# Antibody Fv mutations against a Maribacter ulvicola sorting-domain protein

The target is the Por secretion system C-terminal sorting domain-containing protein of Maribacter ulvicola, possibly a single domain of it.

Target sequence (residues cited without a prefix): MLFMVVSVGLYAQDTIHINNLPNDEISGFKLYPNPVIADIVYVTSQHNTLKEVKIYNVFGELVLNEKLTAKAMNISKLSPGVYVVQVTEQGKSITRKLVVK

Starting Fv (heavy chain H: and light chain L:, each numbered sequentially): VH: EVQLVESGGALVQPGRSLRLSCAASGFGPYISQSHWVRQAPGKGLEWVSGIPSSGDTIGYADSVKGRFTISRDNAKNSLYLQVNSLRAEDTALYYCVKRVPYPDDEDEESNLIVYWGQGTLVTVSS VL: DIVMTQFPLSLPVTPGEPASISCRSSQSGGNPIASLFMDWYLQKPGQSPQLLIYLVDTRASGVPDRFSGSGSGTDFTLKISRVEAEDVGVYYCMQRFDGITFGQGTRLEIK

Predicted structure:
Amino acid sequence: MLFMVVSVGLYAQDTIHINNLPNDEISGFKLYPNPVIADIVYVTSQHNTLKEVKIYNVFGELVLNEKLTAKAMNISKLSPGVYVVQVTEQGKSITRKLVVK
Amino acid sequence: EVQLVESGGALVQPGRSLRLSCAASGFGPYISQSHWVRQAPGKGLEWVSGIPSSGDTIGYADSVKGRFTISRDNAKNSLYLQVNSLRAEDTALYYCVKRVPYPDDEDEESNLIVYWGQGTLVTVSS
Amino acid sequence: DIVMTQFPLSLPVTPGEPASISCRSSQSGGNPIASLFMDWYLQKPGQSPQLLIYLVDTRASGVPDRFSGSGSGTDFTLKISRVEAEDVGVYYCMQRFDGITFGQGTRLEIK
Repeated sequence: MLFMVVSVGLYAQDTIHINNLPNDEISGFKLYPNPVIADIVYVTSQHNTLKEVKIYNVFGELVLNEKLTAKAMNISKLSPGVYVVQVTEQGKSITRKLVVK
Repeated sequence: EVQLVESGGALVQPGRSLRLSCAASGFGPYISQSHWVRQAPGKGLEWVSGIPSSGDTIGYADSVKGRFTISRDNAKNSLYLQVNSLRAEDTALYYCVKRVPYPDDEDEESNLIVYWGQGTLVTVSS
Repeated sequence: DIVMTQFPLSLPVTPGEPASISCRSSQSGGNPIASLFMDWYLQKPGQSPQLLIYLVDTRASGVPDRFSGSGSGTDFTLKISRVEAEDVGVYYCMQRFDGITFGQGTRLEIK
């Protein structure tokens, strides 16, 4: 049974820390919205070429692996939680945390 | 109330075997990661073995490969560790550890809860 | 085969002062994602360990905001902005991207 819990204002204020680790090799990279509430997250960069997007759960298990030619990515199959996203574009890669609500 | 209770630790001679058990209660029917972690007296933590949430790949520390076997009975919410060919260096408090990616309570600030039992003591001595 | 090396191993602190604990991984691996699967645990005297920080810098439920984590690649840090008496214990870093290994522990004590 899936249980939906609404975050209190503390969660919305400053307890969600979006970790942009210092491995930022893709110029102009953005992953938004984050947190994401809907089924769509946008993955963009300066060049917006073909991206390989891998998403891992908190255990480090791969749960989504997609070659993305558009900016929008469907994440409807991800349960609420914290995920690690690796994006590769033109041989360069970047990692981000993604919070799905 | 969530509980992890280990049992089966004993004082044994080298070369003997034991079966450690961990009974979980108060957990929902969720898929979780289950692990054994040990701590020798006065020493740090050492991971021993684990079953990932998918259940497909069982892991062992190099120091116990071939001697220890982890297993899980999901219907009984129990985790087991068969410890064979025990050596003096296996002397430790053995913790049952359960990692839950979305707890069944309403804590919205954490997406990972890690539960530890109190441990069961294995002493290997002649 | 990943070795996690902590320093210092002993950390005496005056209450109210900051503390910093370092953890170094022997291998970052070839995959940058692997460096994100780093956690911190606290084992208070006579207790089982408890999770403090997961995925480098995310605080576990109930952990005060005076605890913070950071790092990348092979170098990771746990900071306590103002040490309190209940913070006494042994702090362990842990990697979980290639097997699971703990650091040797840092004993924090009040001087």

Every structure and outcome here was computed, and none was measured in a laboratory.

## Round 1: H:Ser54Glu, L:Leu36Asn, L:Asp57Glu and L:Arg96Glu

These mutations reduced predicted binding relative to the starting design. The variant could not be placed reliably, so its contacts are unknown. Originally, H:Ser54 made a backbone hydrogen bond to Glu61, L:Leu36 lay against Leu21, Val84 and Thr95, L:Asp57 formed a salt bridge with Lys97, and L:Arg96 hydrogen-bonded to the Val58 backbone. Added negative charge or lost hydrophobic packing could have been responsible.

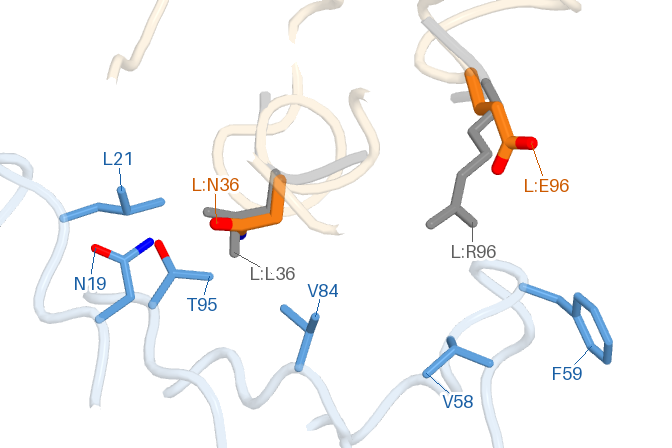
L:Arg96Glu and L:Leu36Asn are overlaid on the earlier pose near Leu21, Val58 and Val84, with old side chains gray, new ones orange and target residues blue. Throughout, dashed lines are the polar contacts of just the one model drawn; some don't hold up in repeat predictions, and the text doesn't count them.

## Round 2: H:Gln33His, H:Arg99His, H:Glu109Arg and H:Ser110Asn

With this set the modelled interface improved, giving a new best design. In CDR-H1, H:His33 kept the contact with Phe59 and added a hydrogen bond to Glu61. In CDR-H3, H:His99 packed against Phe59, which arginine had only grazed, H:Arg109 reached Pro80, and H:Asn110 made no lasting contact. The pose shifted, and H:Ser53 lost Phe59 and Glu61. Closer packing around Phe59 may have helped, but no mutation was isolated.

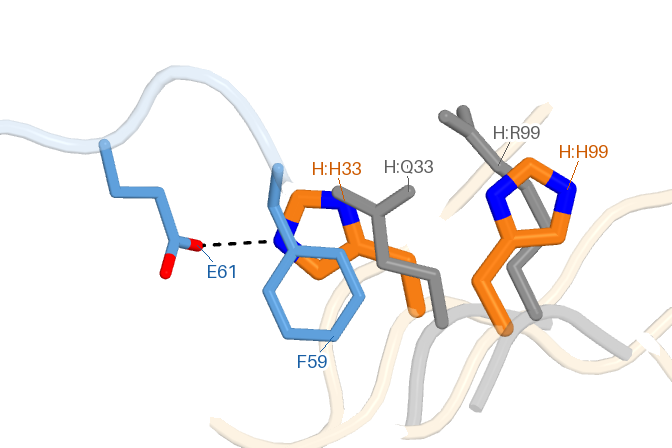
H:Gln33His and H:Arg99His are shown with Phe59 and Glu61.

## Round 3: H:His33Leu

H:His33Leu came out behind the round 2 design in the prediction. Leucine hardly reached Phe59 and could not hydrogen-bond to Glu61. As the pose moved, L:Asn31 lost its hydrogen bond to Gln86 and L:Phe37 left Val84. Hydrophobicity alone seemed a poor match for a site bordered by both a ring and a carboxylate.

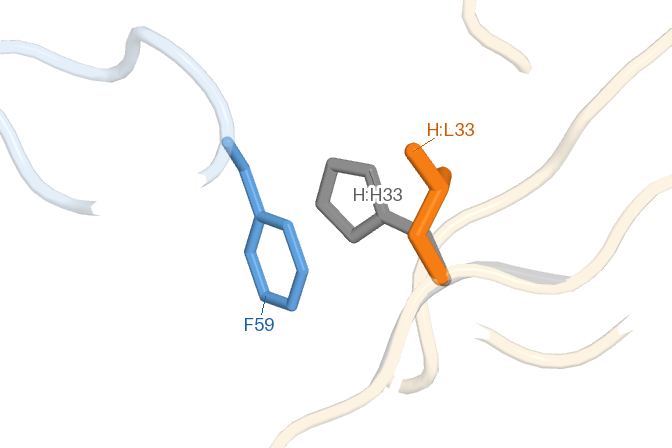
H:His33Leu is shown beside Phe59, with the old binder overlaid on the new pose.

## Round 4: L:Phe37Val

Predicted affinity fell sharply with L:Phe37Val, which was dropped. The CDR-L1 phenylalanine had spanned Val58, Gly60 and Val84, whereas the variant had no reliable pose. Valine was probably too short to cover this nonpolar patch, where glycine leaves room for a ring.

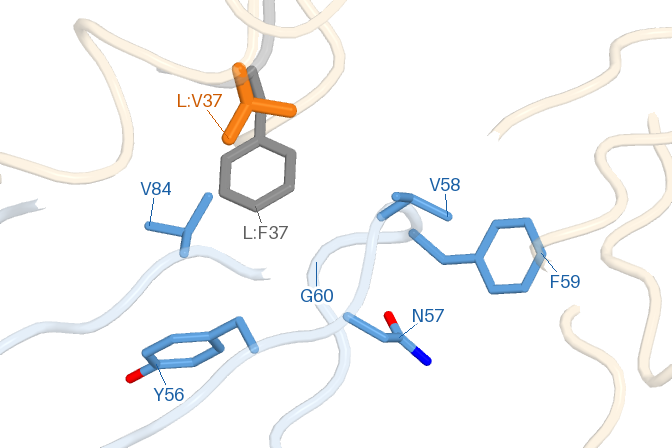
L:Phe37Val is overlaid on the earlier pose near Val58, Gly60 and Val84.

## Round 5: H:His99Lys, H:Pro101Ala, H:Ile113Thr and L:Ile33Val

This combination came out far ahead in the prediction and became the best design so far. H:Lys99 only brushed Phe59, H:Ala101 retained that contact, and position H:113 stayed off the target. L:Val33 kept Tyr56 and Gln86 but gave up Val84 and Thr95.

The gains lay elsewhere: H:Ile31 met Phe59, L:Tyr54 met Val58, and H:Asp104 formed a backbone-to-backbone hydrogen bond with Pro80. Removing proline may have let CDR-H3 settle, though the credit cannot be divided.

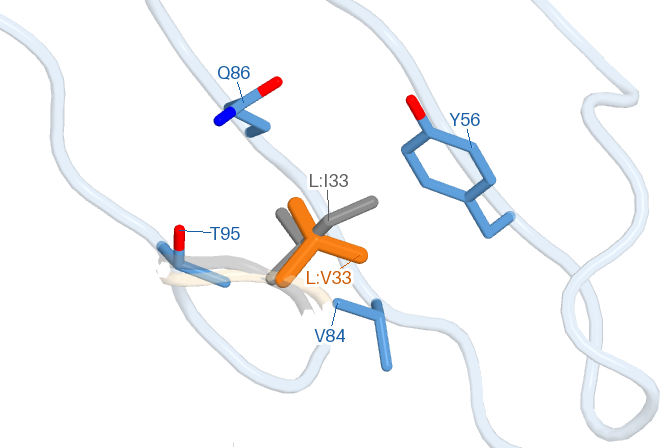
L:Ile33Val is shown with Tyr56, Val84, Gln86 and Thr95.

## Round 6: H:His33Arg

Predicted binding was essentially unchanged by H:His33Arg, so histidine stayed. Arginine still packed against Phe59 and replaced the hydrogen bond to Glu61 with a salt bridge. Together with the leucine result, this suggested that a flat, polar group suits the site, with no evident benefit from a full charge.

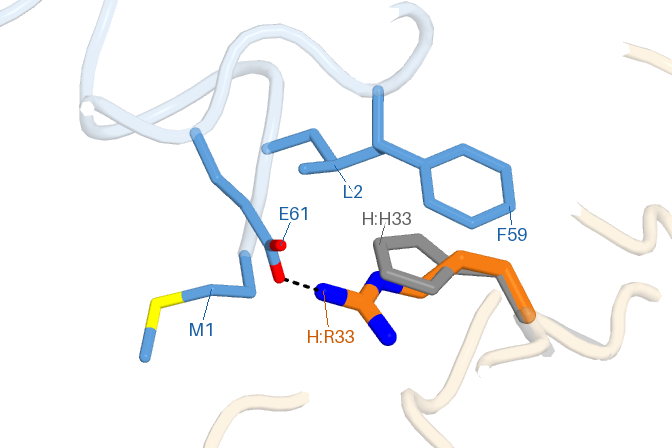
H:His33Arg is shown with Phe59 and Glu61, with the old binder overlaid on the new pose.

## Round 7: H:Ala101Met

H:Ala101Met was predicted to stabilize the complex and was carried forward. Alanine had touched only Phe59, while the long, flexible methionine lay along Asn57, Val58 and Phe59. The wider coverage apparently outweighed the loss of the H:His33 hydrogen bond to Glu61 and of L:Leu55 packing against Val82.

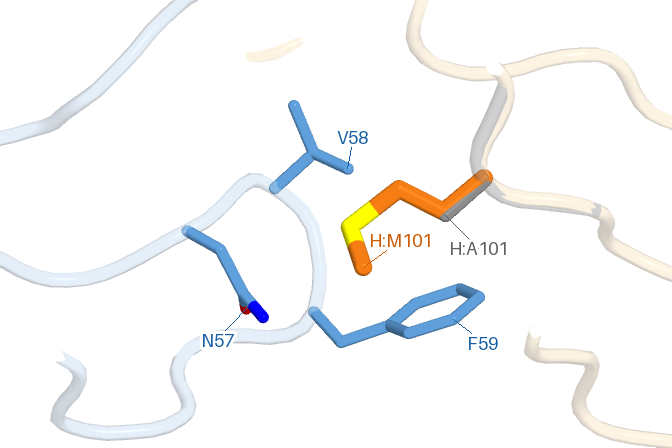
H:Ala101Met is shown with Asn57, Val58 and Phe59, with the old binder overlaid on the new pose.

## Round 8: L:Val33Met

L:Val33Met finished about level with the round 7 design in the prediction and was not kept. Valine had by then been touching Tyr56, Val84 and Gln86; methionine, in a shifted pose, kept Tyr56 and Val84. This CDR-L1 position seemed to accept different aliphatic shapes without rewarding length.

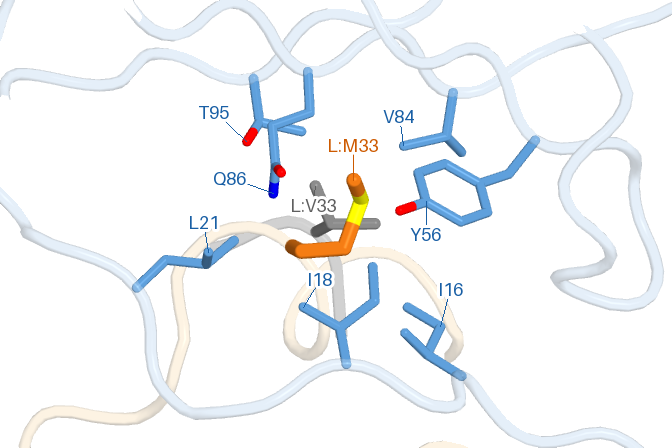
L:Val33Met is shown near Tyr56, Val84 and Gln86, with the old binder overlaid on the new pose.

## Round 9: L:Ser28Phe, L:Gly30Asn, L:Pro32Arg and L:Asp57Leu

The modelled interface deteriorated greatly with these mutations, which were discarded. L:Phe28 and L:Asn30 found no stable partner, and L:Arg32 touched Pro22 where proline had touched Leu21. In CDR-L2, L:Leu57 merely rested against Lys97, without the salt bridge.

The shifted pose restored the H:His33 hydrogen bond to Glu61, but parted L:Tyr54 and L:Leu55 from Val58 and ended H:Asp104 packing against Pro80. Losing the charge pair or the proline's rigidity are both plausible causes.

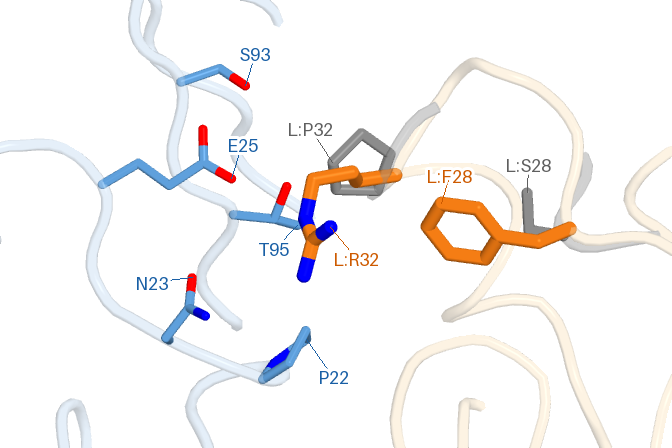
L:Pro32Arg and L:Ser28Phe are shown near Pro22 and Asn23, with the old binder overlaid on the new pose.

## Round 10: H:Asn111Phe

H:Asn111Phe was predicted to destabilize the complex, and asparagine was retained. This CDR-H3 residue had packed against Val58 and Gly81 and hydrogen-bonded to the Val82 backbone. Phenylalanine touched Gly81, Val82 and Val99 but could not make that bond.

In the shifted pose, H:Asp104 lost Pro80 and L:Leu55 lost Val58. Contacts gained by H:His33 with Glu61 and H:Pro103 with Pro80 apparently did not compensate.

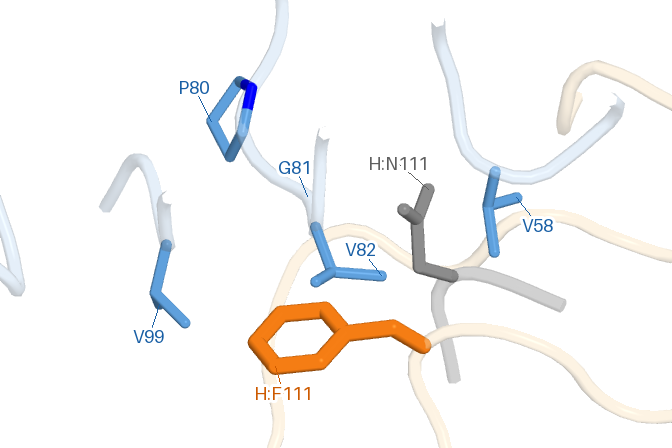
H:Asn111Phe is shown with Val58, Gly81, Val82 and Val99.

## Round 11: L:Gly30Asn

Alone, L:Gly30Asn left predicted affinity about where it was and was not adopted. Glycine had skimmed Asn19 and Asn20, whereas asparagine packed against Asn20. The pose moved, L:Asn31 hydrogen-bonded to the Asn19 backbone, and L:Leu55 regained Val82. These additions brought no clear benefit, but the result suggested that this mutation was not the main problem in round 9.

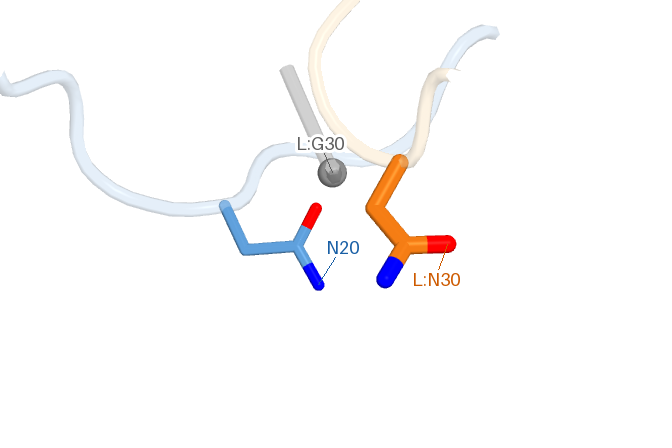
L:Gly30Asn is shown beside Asn20, with the old binder overlaid on the new pose.

## Round 12: H:Asp104Arg, L:Leu36Ile, L:Tyr54Leu and L:Arg96Leu

This variant fell far behind the round 7 design in the prediction. H:Arg104 lost the backbone hydrogen bond to Pro80 and the packing around it, and L:Leu96 in CDR-L3 lost the bond to the Val58 backbone. L:Ile36 added Thr95 to its Val84 contact, while the framework residue L:Leu54 stayed against Val58.

With the pose displaced, L:Asn31 bonded to Gln86, but H:Asn111 and L:Leu55 left Val58. The missing bonds to the target's backbone are likely, though untested, causes.

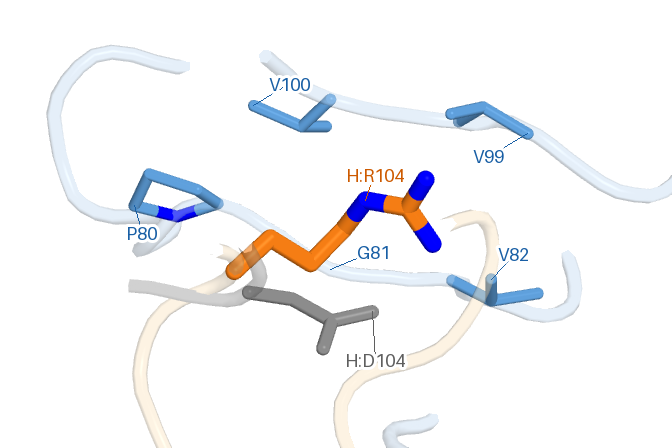
H:Asp104Arg is shown near Pro80, Gly81 and Val100.

## Round 13: H:Asn111Ile

Predicted binding was greatly reduced by H:Asn111Ile, so asparagine again stayed. The Fv took a different pose, in which isoleucine had no stable contact with the target. Both nonpolar replacements had removed the hydrogen bond to Val82, implying that the amide helps position CDR-H3. Phenylalanine had at least preserved some packing, which may explain its smaller penalty.

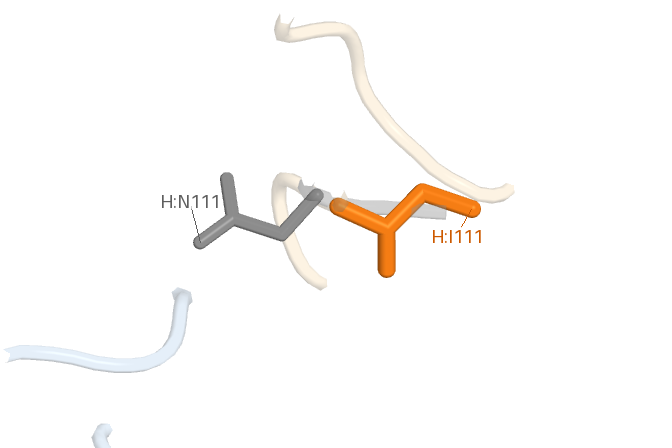
H:Asn111Ile is shown with the old binder overlaid on the new pose and no target residue close enough to draw.

## Round 14: L:Leu36Phe

Predicted affinity rose with L:Leu36Phe, which became the best design so far. Leucine had been touching only Val84, whereas the ring covered Val84, Thr95 and Lys97. The pose adjusted, and L:Leu55 returned to Val82. A broad aromatic face probably suited these strand residues, including the aliphatic stem of the lysine.

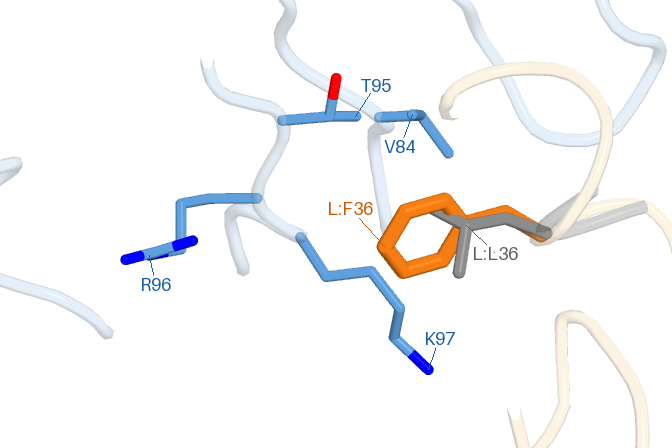
L:Leu36Phe is shown with Val84, Thr95 and Lys97, with the old binder overlaid on the new pose.

## Round 15: H:Ser32Ala, H:Ser53Arg, H:Pro103Arg and L:Phe97Leu

These mutations were predicted to destabilize the complex severely and were not kept. In CDR-H2, H:Arg53 gained packing against Phe59 and a salt bridge with Glu61, where serine had made no lasting contact. The other positions lost faint contacts: H:32 with Phe59, H:103 with Pro80, and L:97 with Asp14 and Thr15.

As the pose shifted, H:Ile31 and H:Lys99 left Phe59, and H:Asp104 lost its hydrogen bond to Pro80. Crowding at Phe59 or a loosened CDR-H3 may have outweighed the new salt bridge.

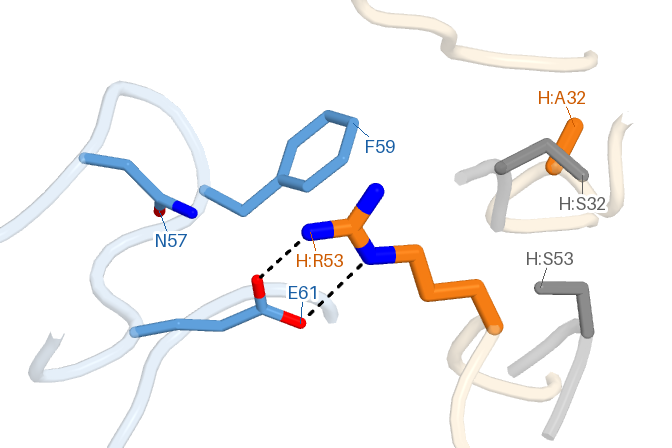
H:Ser53Arg and H:Ser32Ala are shown with Asn57, Phe59 and Glu61.

## The final design

The round 14 design was the best overall, far ahead of the start in the prediction and with a confidently modelled interface. It carried H:Gln33His, H:Arg99Lys, H:Pro101Met, H:Glu109Arg, H:Ser110Asn, H:Ile113Thr, L:Ile33Val and L:Leu36Phe.

Final sequence: VH: EVQLVESGGALVQPGRSLRLSCAASGFGPYISHSHWVRQAPGKGLEWVSGIPSSGDTIGYADSVKGRFTISRDNAKNSLYLQVNSLRAEDTALYYCVKKVMYPDDEDERNNLTVYWGQGTLVTVSS VL: DIVMTQFPLSLPVTPGEPASISCRSSQSGGNPVASFFMDWYLQKPGQSPQLLIYLVDTRASGVPDRFSGSGSGTDFTLKISRVEAEDVGVYYCMQRFDGITFGQGTRLEIK

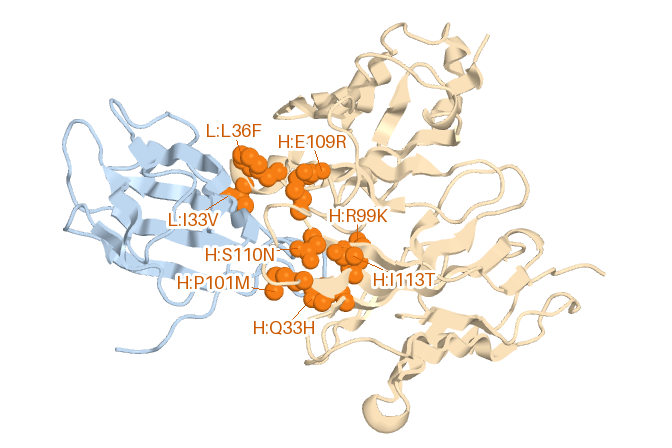
The whole final complex is shown with the target pale blue, the binder pale orange and side chains that differ from the start as orange spheres.

## What this target wants from a binder

The predictions favored broad coverage of the Asn57–Gly60 loop and the strand surface around Val84. H:Ile31, H:His33, H:Lys99, H:Met101 and H:Leu112 surrounded Phe59, while L:Phe36 and L:Phe37 covered Val84. Single mutations supported a long nonpolar side chain at H:101, aromatic rings at L:36 and L:37, and histidine or arginine at H:33. Valine and methionine served about equally at L:33.

The predictions also favored keeping polar anchors, most clearly H:Asn111 against the Val82 backbone. The bonds from H:Asp104 to Pro80, L:Arg96 to Val58 and L:Asp57 to Lys97 looked worth preserving too, although those positions were changed only in groups.

The models disfavored shrinking L:Phe37 and placing nonpolar residues at H:33 or H:111. They showed no clear reward for extra contacts with Asn19 and Asn20 or for a salt bridge to Glu61.